Scientist: The target is a GNAT family acetyltransferase from Actinobaculum suis, possibly one domain of it.
Target sequence: MPNNSNGITVVPYHPRYKKDFQELNKAWITEMFTMEPQDYVDLENFENLLDQGGQIFFALDAAPAPASANEAAPAPANGVSTVHAATTGTGTAEIPGTVLACCMIAPMADGDWEIMKFAARGMASGRGAGSACLQACLDYARDCRVDRVINVSNRKCAAAIHIYRKFGFEEIPVDKEKFPFERGDIAFELQL
Starting nanobody, numbered straight along the chain: QVQLQESGGGLVQPGGSLRLSCAASGRTDGIVGASWFRQAPGKEREFVATANWKTGSTFYADSVQGRFTVSRDNAKNTVYLQMNSLKPEDTAVYYCAIAELTYSNRLKLYWGQGTQVTVSS

The predicted pose of the binder on its target:
Amino acid sequence: MPNNSNGITVVPYHPRYKKDFQELNKAWITEMFTMEPQDYVDLENFENLLDQGGQIFFALDAAPAPASANEAAPAPANGVSTVHAATTGTGTAEIPGTVLACCMIAPMADGDWEIMKFAARGMASGRGAGSACLQACLDYARDCRVDRVINVSNRKCAAAIHIYRKFGFEEIPVDKEKFPFERGDIAFELQL
Amino acid sequence: QVQLQESGGGLVQPGGSLRLSCAASGRTDGIVGASWFRQAPGKEREFVATANWKTGSTFYADSVQGRFTVSRDNAKNTVYLQMNSLKPEDTAVYYCAIAELTYSNRLKLYWGQGTQVTVSS
């Protein structure tokens, strides 16, 4: 059985992670580009892709160690922290660990599946949170009997591209008929 | 192609209400979402509200939560924005955006021409 020796737990999408998904993705978009209406619409309407059979995986920093010291993960980029929600007594309402990374996968009209919205705090940090999310997306695709996974990215996203290549993705030409957006200037495929 | 017709803007006093409409026509079978954006003078266009075309679920910017309601009429391919308790800071050109799912799972946006909303005493 794998253990969580690196302190990372991977979970599927739940509405409690919607803001984390949006914030993680806004962070890299604003670092490398400018937010465009397309980005807002994508981040506000991603649930349509989940309804079509897609999934998002999140890498959590495991529940805080019992030590009293605050060994904080890097502070969230939002700049203002609200008080964590108190336990409400319904279900598992306790605060999970910090969300470190996310990755979405969804079916395309042609039968291929697409990796998208791959975001991680400190993707080059070596903790493997991004890689764990990507692996979970690929495992999900295999469970769904998917033959080929595609990603369209931008050359500025060097850390993500490094991870795709490490996972065995191979570069392919960008299909501008399927992916006409200008920020999509490099594409990858993985045969499953 | 999708064509959009916006209406319902105007001048209103603080505390008042307006209802914006955005009717989509033409090729509408690929629409997955409808959104409202606004742009005040000298500011960037900002998100206001969205509605999922299939489920009718909605989401709002924090600044309008509880005051604005987005809804749709599937039979008319029309999305509405009911704006209540209007404040001077709601003054902007309001844009409808209709989202079509493409091969790439990136949404293609179609924009209305915008309708002016002015809230002043």
Everything we say here about binding, structures and outcomes alike, rests on computed predictions, not on measurements. The first variant pairs T55R in CDR2 with L107V in CDR3. What verdict would you give it for binding the target?

Colleague: Favourable; predicted binding goes up, so both substitutions are carried forward. Thr55 has no steady contact with the target, whereas Arg55 packs against the target's Glu47 and forms a salt bridge with its Asp51. At 107, Leu packs on the target's Val41 and its backbone hydrogen-bonds to Gln38. Val107 packs on Gln38, Val41 and Asp42, and its backbone bonds to Asp42 instead. A positive side chain facing an acidic patch is a likely reason for the gain, but the two changes aren't separated.

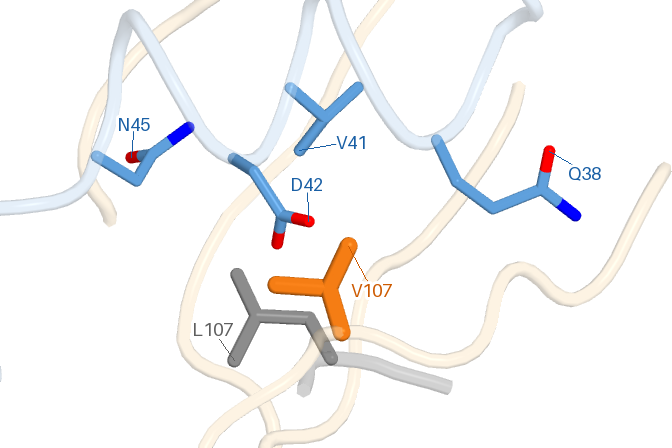
L107V in close-up, with the old side chain in gray, the new one in orange and the target's Gln38, Val41, Asp42 and Asn45 in blue. In every panel, a dashed line is a polar contact in that particular model; the text follows the consensus of the predictions, so the two can differ.

Scientist: Next is N105K, R106I and L109Y, all in CDR3. I'm curious whether this variant leaves the target bound more firmly than the running best does.

Colleague: No, far less firmly, by prediction, and the running best stands. In it, Asn105 hydrogen-bonds through its side chain to the backbone of the target's Pro107, Arg106 makes a salt bridge with Glu114, and Leu109 packs on Pro37, Gln38 and Val41. The variant has no dependable modelled pose, so there are no new contacts to compare. Ile106 can't replace Arg106's charge, which may contribute, but the blame can't be divided among three substitutions.

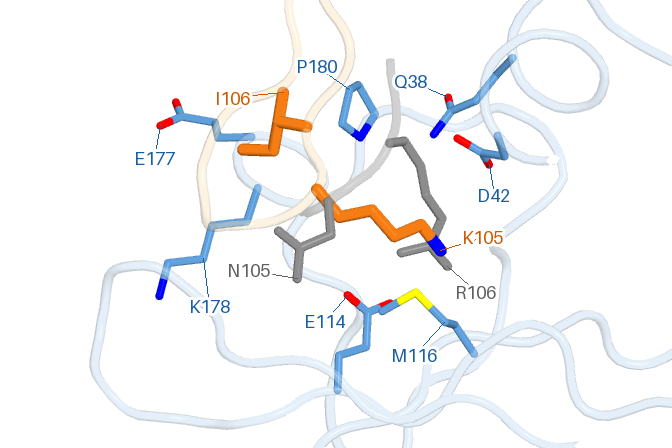
Close-up of N105K and R106I, with target residues including Gln38, Asp42, Glu114 and Lys178.

Scientist: Would you keep the V32I variant, a single change in CDR1, or drop it?

Colleague: Keep it; binding is predicted to improve, and Ile32 joins the running best. Val32 only grazes the target's Asn45 and Asn48, while Ile32 packs properly against Asn48. The slightly larger hydrophobic side chain probably fills space that Val leaves open. There is a cost elsewhere: the binder's Tyr103 no longer packs on the target's Met108, nor Arg106 on Met116.

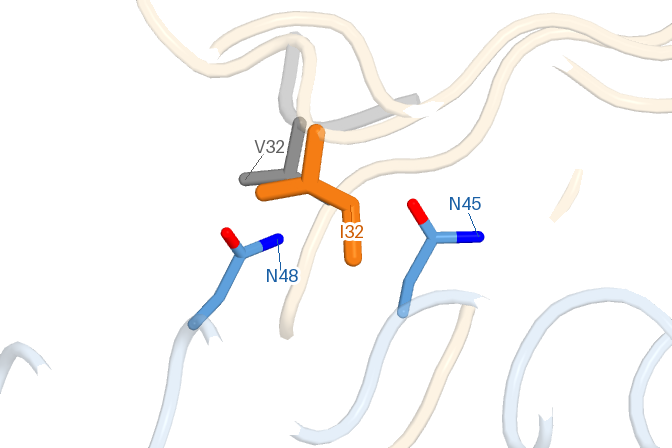
Close-up of V32I beside the target's Asn45 and Asn48.

Scientist: Now three CDR2 substitutions together: N52S, R55N and S57N. Would ordering that variant give me a better binder than I have now?

Colleague: No, a much worse binder, according to the predictions, so none of the three is kept. Asn52 hydrogen-bonds to the target's Asn45 and packs on it; Ser52 hardly reaches it. Arg55 loses its salt bridge with Asp51, and Asn55 makes only slight contact with Glu47. Asn57 adds little, brushing Lys18 and Glu47. The likely reason is that shorter, uncharged side chains give up polar contacts without replacing them, though the shares of 52 and 55 are unknown.

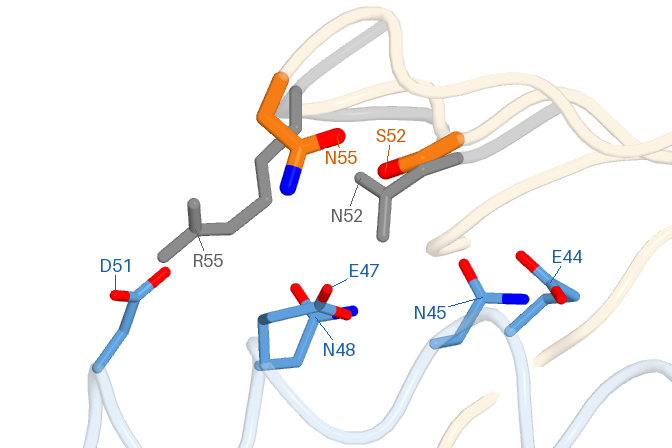
Close-up of N52S and R55N, with the target's Glu44, Asn45, Glu47, Asn48 and Asp51.

Scientist: I'd like to know whether N52S in CDR2, with S104M and L109Y in CDR3, is expected to keep, gain or lose binding to the target.

Colleague: It is likely to lose binding, and by a wide margin; the running best is unchanged. There, Asn52 holds the target's Asn45, Ser104 hydrogen-bonds through its side chain to the backbone of Lys178 and packs on Phe179, and Leu109 sits against Pro37, Gln38 and Val41. The model finds no trustworthy pose for the variant, so the contacts can't say which substitution does the damage. Met104 can't make Ser104's side-chain hydrogen bond, which is one plausible factor.

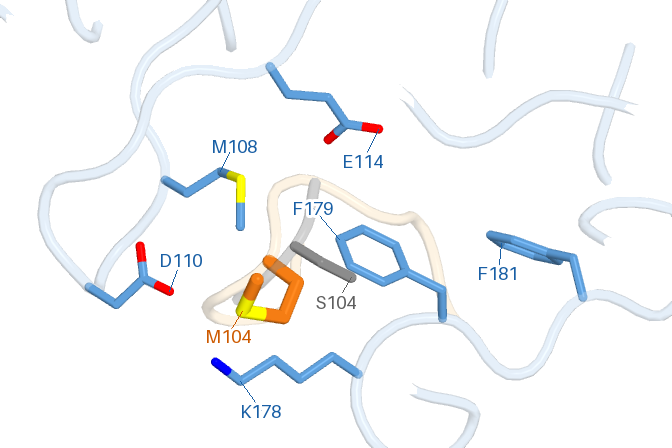
Close-up of S104M, with target residues including Met108, Lys178 and Phe179.

Scientist: What about S104E alone, in CDR3? What's your verdict on binding?

Colleague: Unfavourable; predicted binding drops sharply, and Ser104 stays. Glu104 only skims the target's Met108 and Ala109, giving up Ser104's hydrogen bond to the Lys178 backbone and its packing on Phe179. Nearby, the binder's Tyr103 also stops packing on Lys178. Losing that local anchoring with little in return is the probable reason.

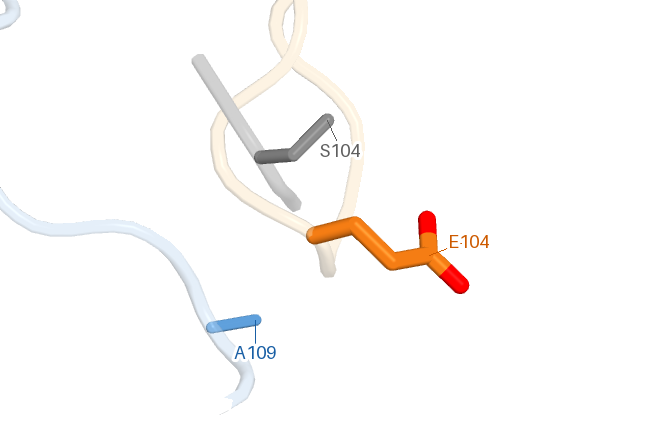
Close-up of S104E near the target's Ala109, with the old binder laid onto the new pose.

Scientist: Consider R106M with V107E, neighbours in CDR3. Does that pair hold the target more firmly than the running best?

Colleague: No, much less firmly in the predictions, so neither is adopted. Met106 still packs on the target's Phe181 but loses Arg106's salt bridge with Glu114. Glu107 does make hydrogen bonds, from its backbone to Gln38 and from its side chain to the backbone of Asp42. Yet it also places a negative charge close to Asp42's own. Lost attraction at 106 and added repulsion at 107 both look unhelpful, but they can't be weighed separately.

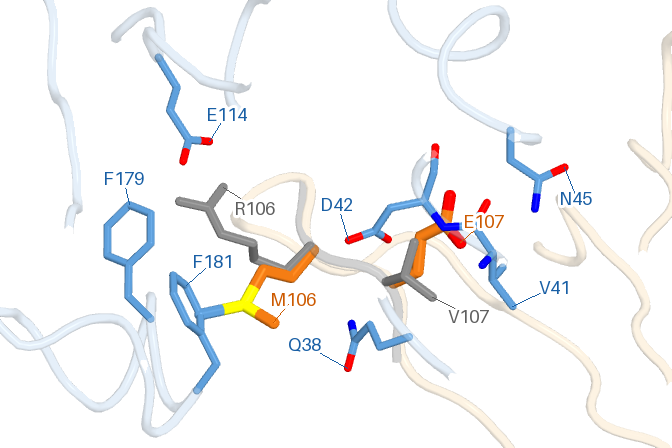
Close-up of V107E and R106M, with target residues including Gln38, Asp42, Glu114 and Phe181.

Scientist: G33T in CDR1 and Y103L in CDR3: keep that variant or drop it?

Colleague: Drop it; binding is predicted to suffer badly. Thr33 gains packing on the target's Val41, where Gly33 barely meets Asn45. Tyr103 packs on Ala109 and Lys178, but Leu103 touches them only lightly. Elsewhere, Ile32 loses Asn48 and Asn52 loses its hydrogen bond to Asn45, although Ser57 gains one to Glu44. The losses probably outweigh the gains, but which substitution causes them is unclear.

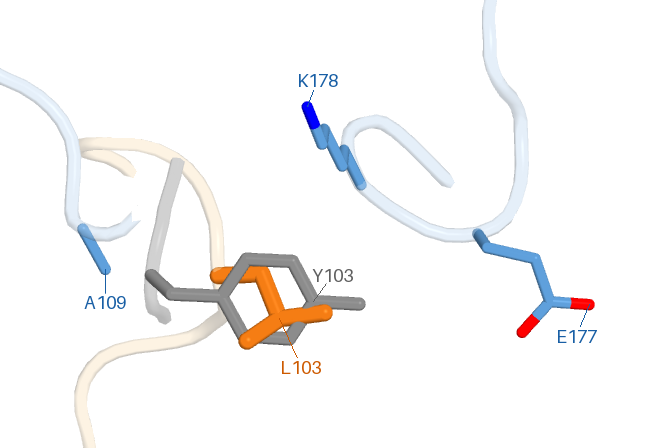
Close-up of Y103L, with the target's Ala109, Glu177 and Lys178.

Scientist: Would ordering Y103F plus L109G, both in CDR3, get me a better binder?

Colleague: No, a far worse one, as modelled, and the running best stays put. Phe103 actually packs on more of the target than Tyr103 does: Met108, Ala109, Asp110 and Lys178. Leu109, however, packs on Pro37, Gln38 and Val41, while Gly109 just brushes Gln38. Removing that hydrophobic side chain is a likely contributor, though the two changes arrive together. The binder's Phe47 also loses Tyr40, and Asn52 its hydrogen bond to Asn45.

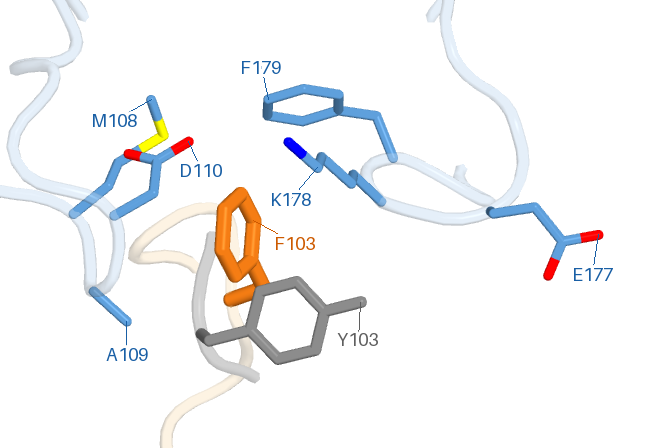
Close-up of Y103F, with target residues including Met108, Ala109, Asp110 and Lys178.

Scientist: Then S57T and T58A in CDR2, combined with Y103P in CDR3. Is binding expected to hold, rise or fall?

Colleague: It is likely to rise, and all three substitutions are carried forward. Ser57 barely meets the target's Lys18, whereas Thr57 hydrogen-bonds to Glu44. Ala58 only grazes Glu44, where Thr58 has no steady contact. Pro103 gives up Tyr103's packing on Ala109 and Lys178 for a backbone-to-backbone hydrogen bond with Ala109. The new polar contact at 57 may help, but nothing isolates it from the other two.

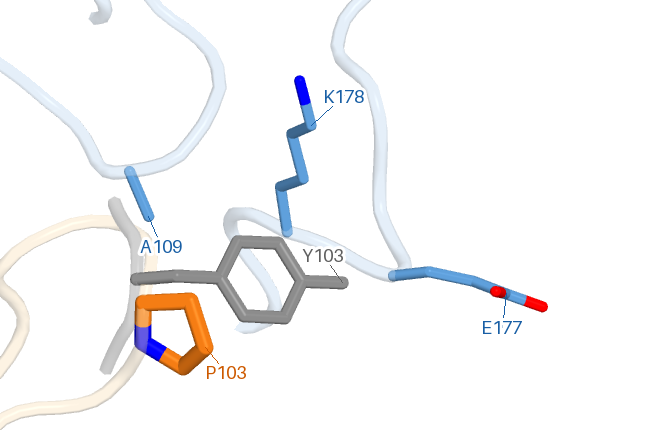
Close-up of Y103P, with the target's Ala109, Glu177 and Lys178.

Scientist: And N105L by itself, in CDR3? Favourable or not?

Colleague: Unfavourable; the predicted loss is large, so Asn105 remains. Its side chain hydrogen-bonds to the backbone of the target's Pro107 and it packs on Leu49. Leu105 packs on Gln52 and Pro107 but can't make that bond. Asn52's hydrogen bond to Asn45 and Pro103's backbone bond with Ala109 also go. Hydrophobic packing apparently doesn't repay the lost polar contacts here.

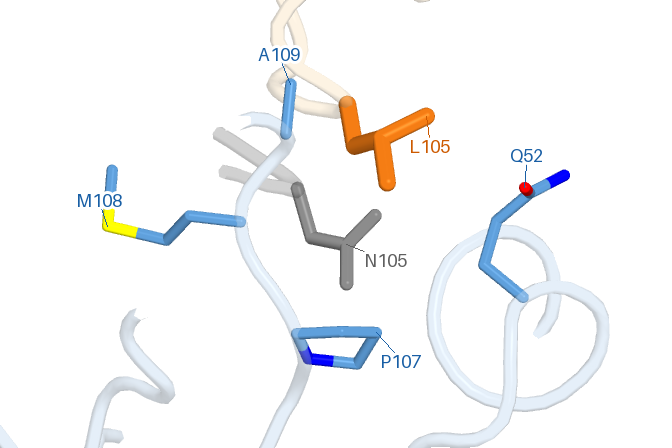
Close-up of N105L, with the target's Gln52, Pro107, Met108 and Ala109 and the old binder laid onto the new pose.

Scientist: Does K54N, in CDR2, leave the target bound more firmly than the running best does?

Colleague: No, less firmly, in a plain but not drastic predicted loss; Lys54 is retained. Lys54 forms a salt bridge with the target's Asp51, and Asn54 hydrogen-bonds to Asn48 instead. Since this is a single substitution, the comparison is clean: a neutral hydrogen bond seems a poorer bargain here than pairing opposite charges.

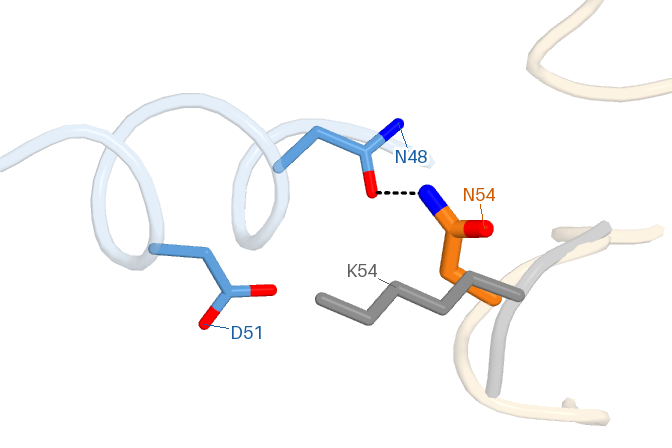
Close-up of K54N with the target's Asn48 and Asp51.

Scientist: S104E, N105L and V107I now go in together, all in CDR3. Keep or drop?

Colleague: Keep it; binding is predicted to improve, and all three enter the running best. Ser104's contacts with the target's Lys178 and Phe179 give way to a backbone-to-backbone bond between Glu104 and Ala109. Leu105 trades Asn105's hydrogen bond for packing on Gln52, Pro107 and Met108. Ile107 packs on Asn45 and Leu49, and its backbone bonds to Gln38. S104E and N105L each lose badly alone, so context matters. Ile107 may help the loop settle, but V107I is never tested alone.

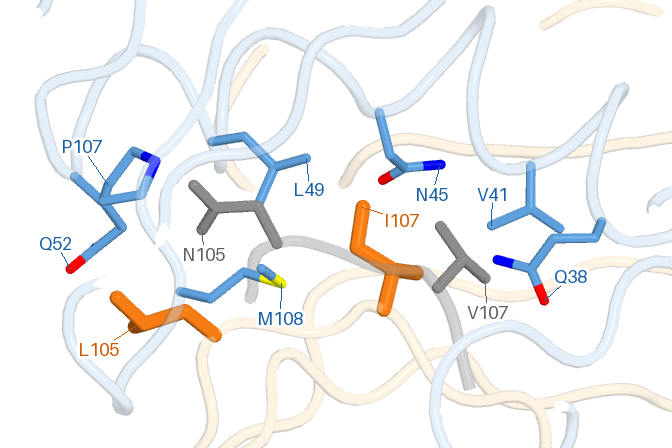
Close-up of N105L and V107I, with target residues including Gln38, Leu49, Gln52 and Pro107 and the old binder laid onto the new pose.

Scientist: Would T50A, in CDR2, make a better binder than the one I have?

Colleague: No, an equivalent one, by prediction, so Thr50 stays. Both Thr50 and Ala50 pack on the target's Glu44. The hydroxyl group seems to contribute little at this spot.

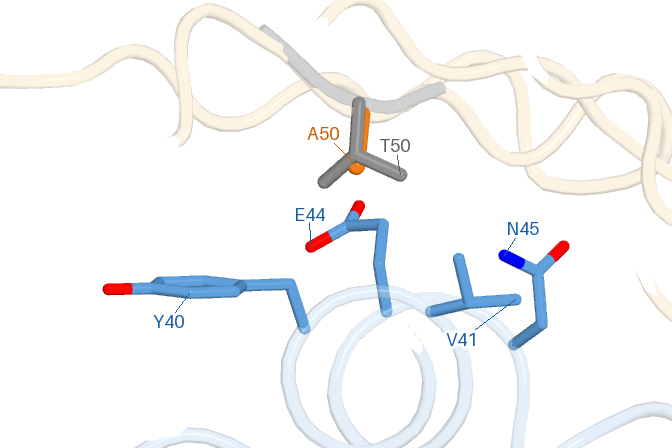
Close-up of T50A, with the target's Tyr40, Val41, Glu44 and Asn45.

Scientist: K54R in CDR2 with R106T in CDR3: would you expect binding to be kept, gained or lost?

Colleague: Lost, and heavily, in the predictions; neither substitution is kept. Arg54 forms a salt bridge with the target's Glu177 rather than Asp51. Thr106 scarcely touches Lys176, and Arg106's salt bridge with Glu114 is gone. That lost charge pairing is a reasonable suspect, but the whole pose shifts, so a contact-by-contact explanation is shaky.

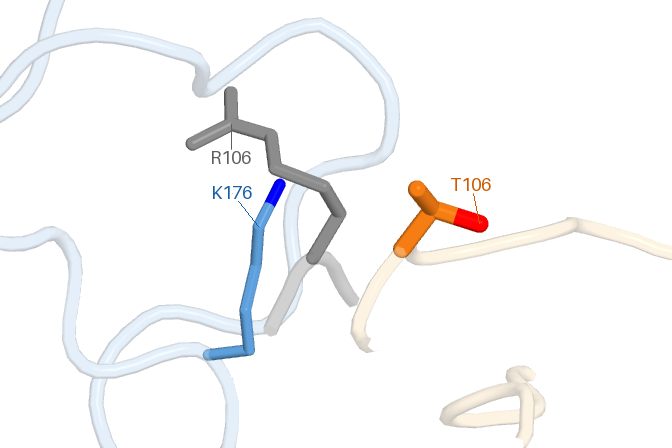
Close-up of R106T near the target's Lys176, with the old binder laid onto the new pose.

Scientist: So which design comes out on top, and what does this target want from a binder?

Colleague: The best is the variant with S104E, N105L and V107I added to the earlier gains, predicted to bind far better than the start.
Final design: QVQLQESGGGLVQPGGSLRLSCAASGRTDGIIGASWFRQAPGKEREFVATANWKRGTAFYADSVQGRFTVSRDNAKNTVYLQMNSLKPEDTAVYYCAIAELTPELRIKLYWGQGTQVTVSS

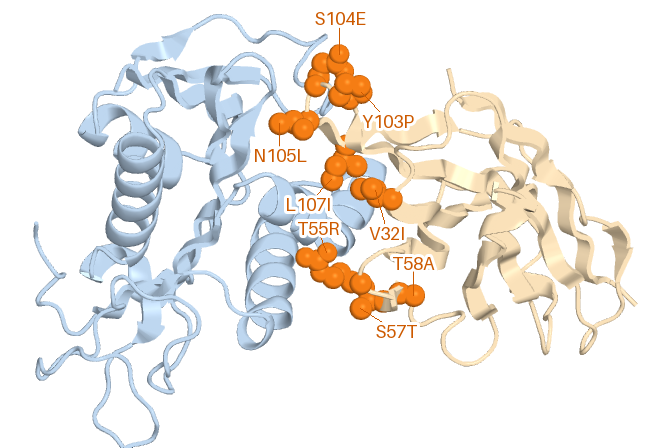
The whole final complex, with the target in pale blue, the binder in pale orange and the side chains that differ from the start as orange spheres.

The predictions favor positive charge facing the target's acidic residues. Lys54 and Arg55 pair with Asp51, and Arg106 pairs with Glu114. K54N isolates the value of Lys54; every change at 106 loses, though always in company. Asn52 and Thr57 suit the polar stretch around Glu44 to Asn48, and Ile32 adds packing there. Position 50 tolerates Thr or Ala.

Leu109 belongs against Pro37, Gln38 and Val41: variants with Tyr or Gly there all fare badly, again alongside other changes. Position 107 appears to want an aliphatic side chain such as Val or Ile, and a negative one near Asp42 is best avoided. Treat 103 to 105 as a connected stretch: Pro103, Glu104 and Leu105 sit in the best design, but Glu104 and Leu105 each failed alone in earlier backgrounds, so they shouldn't be copied singly.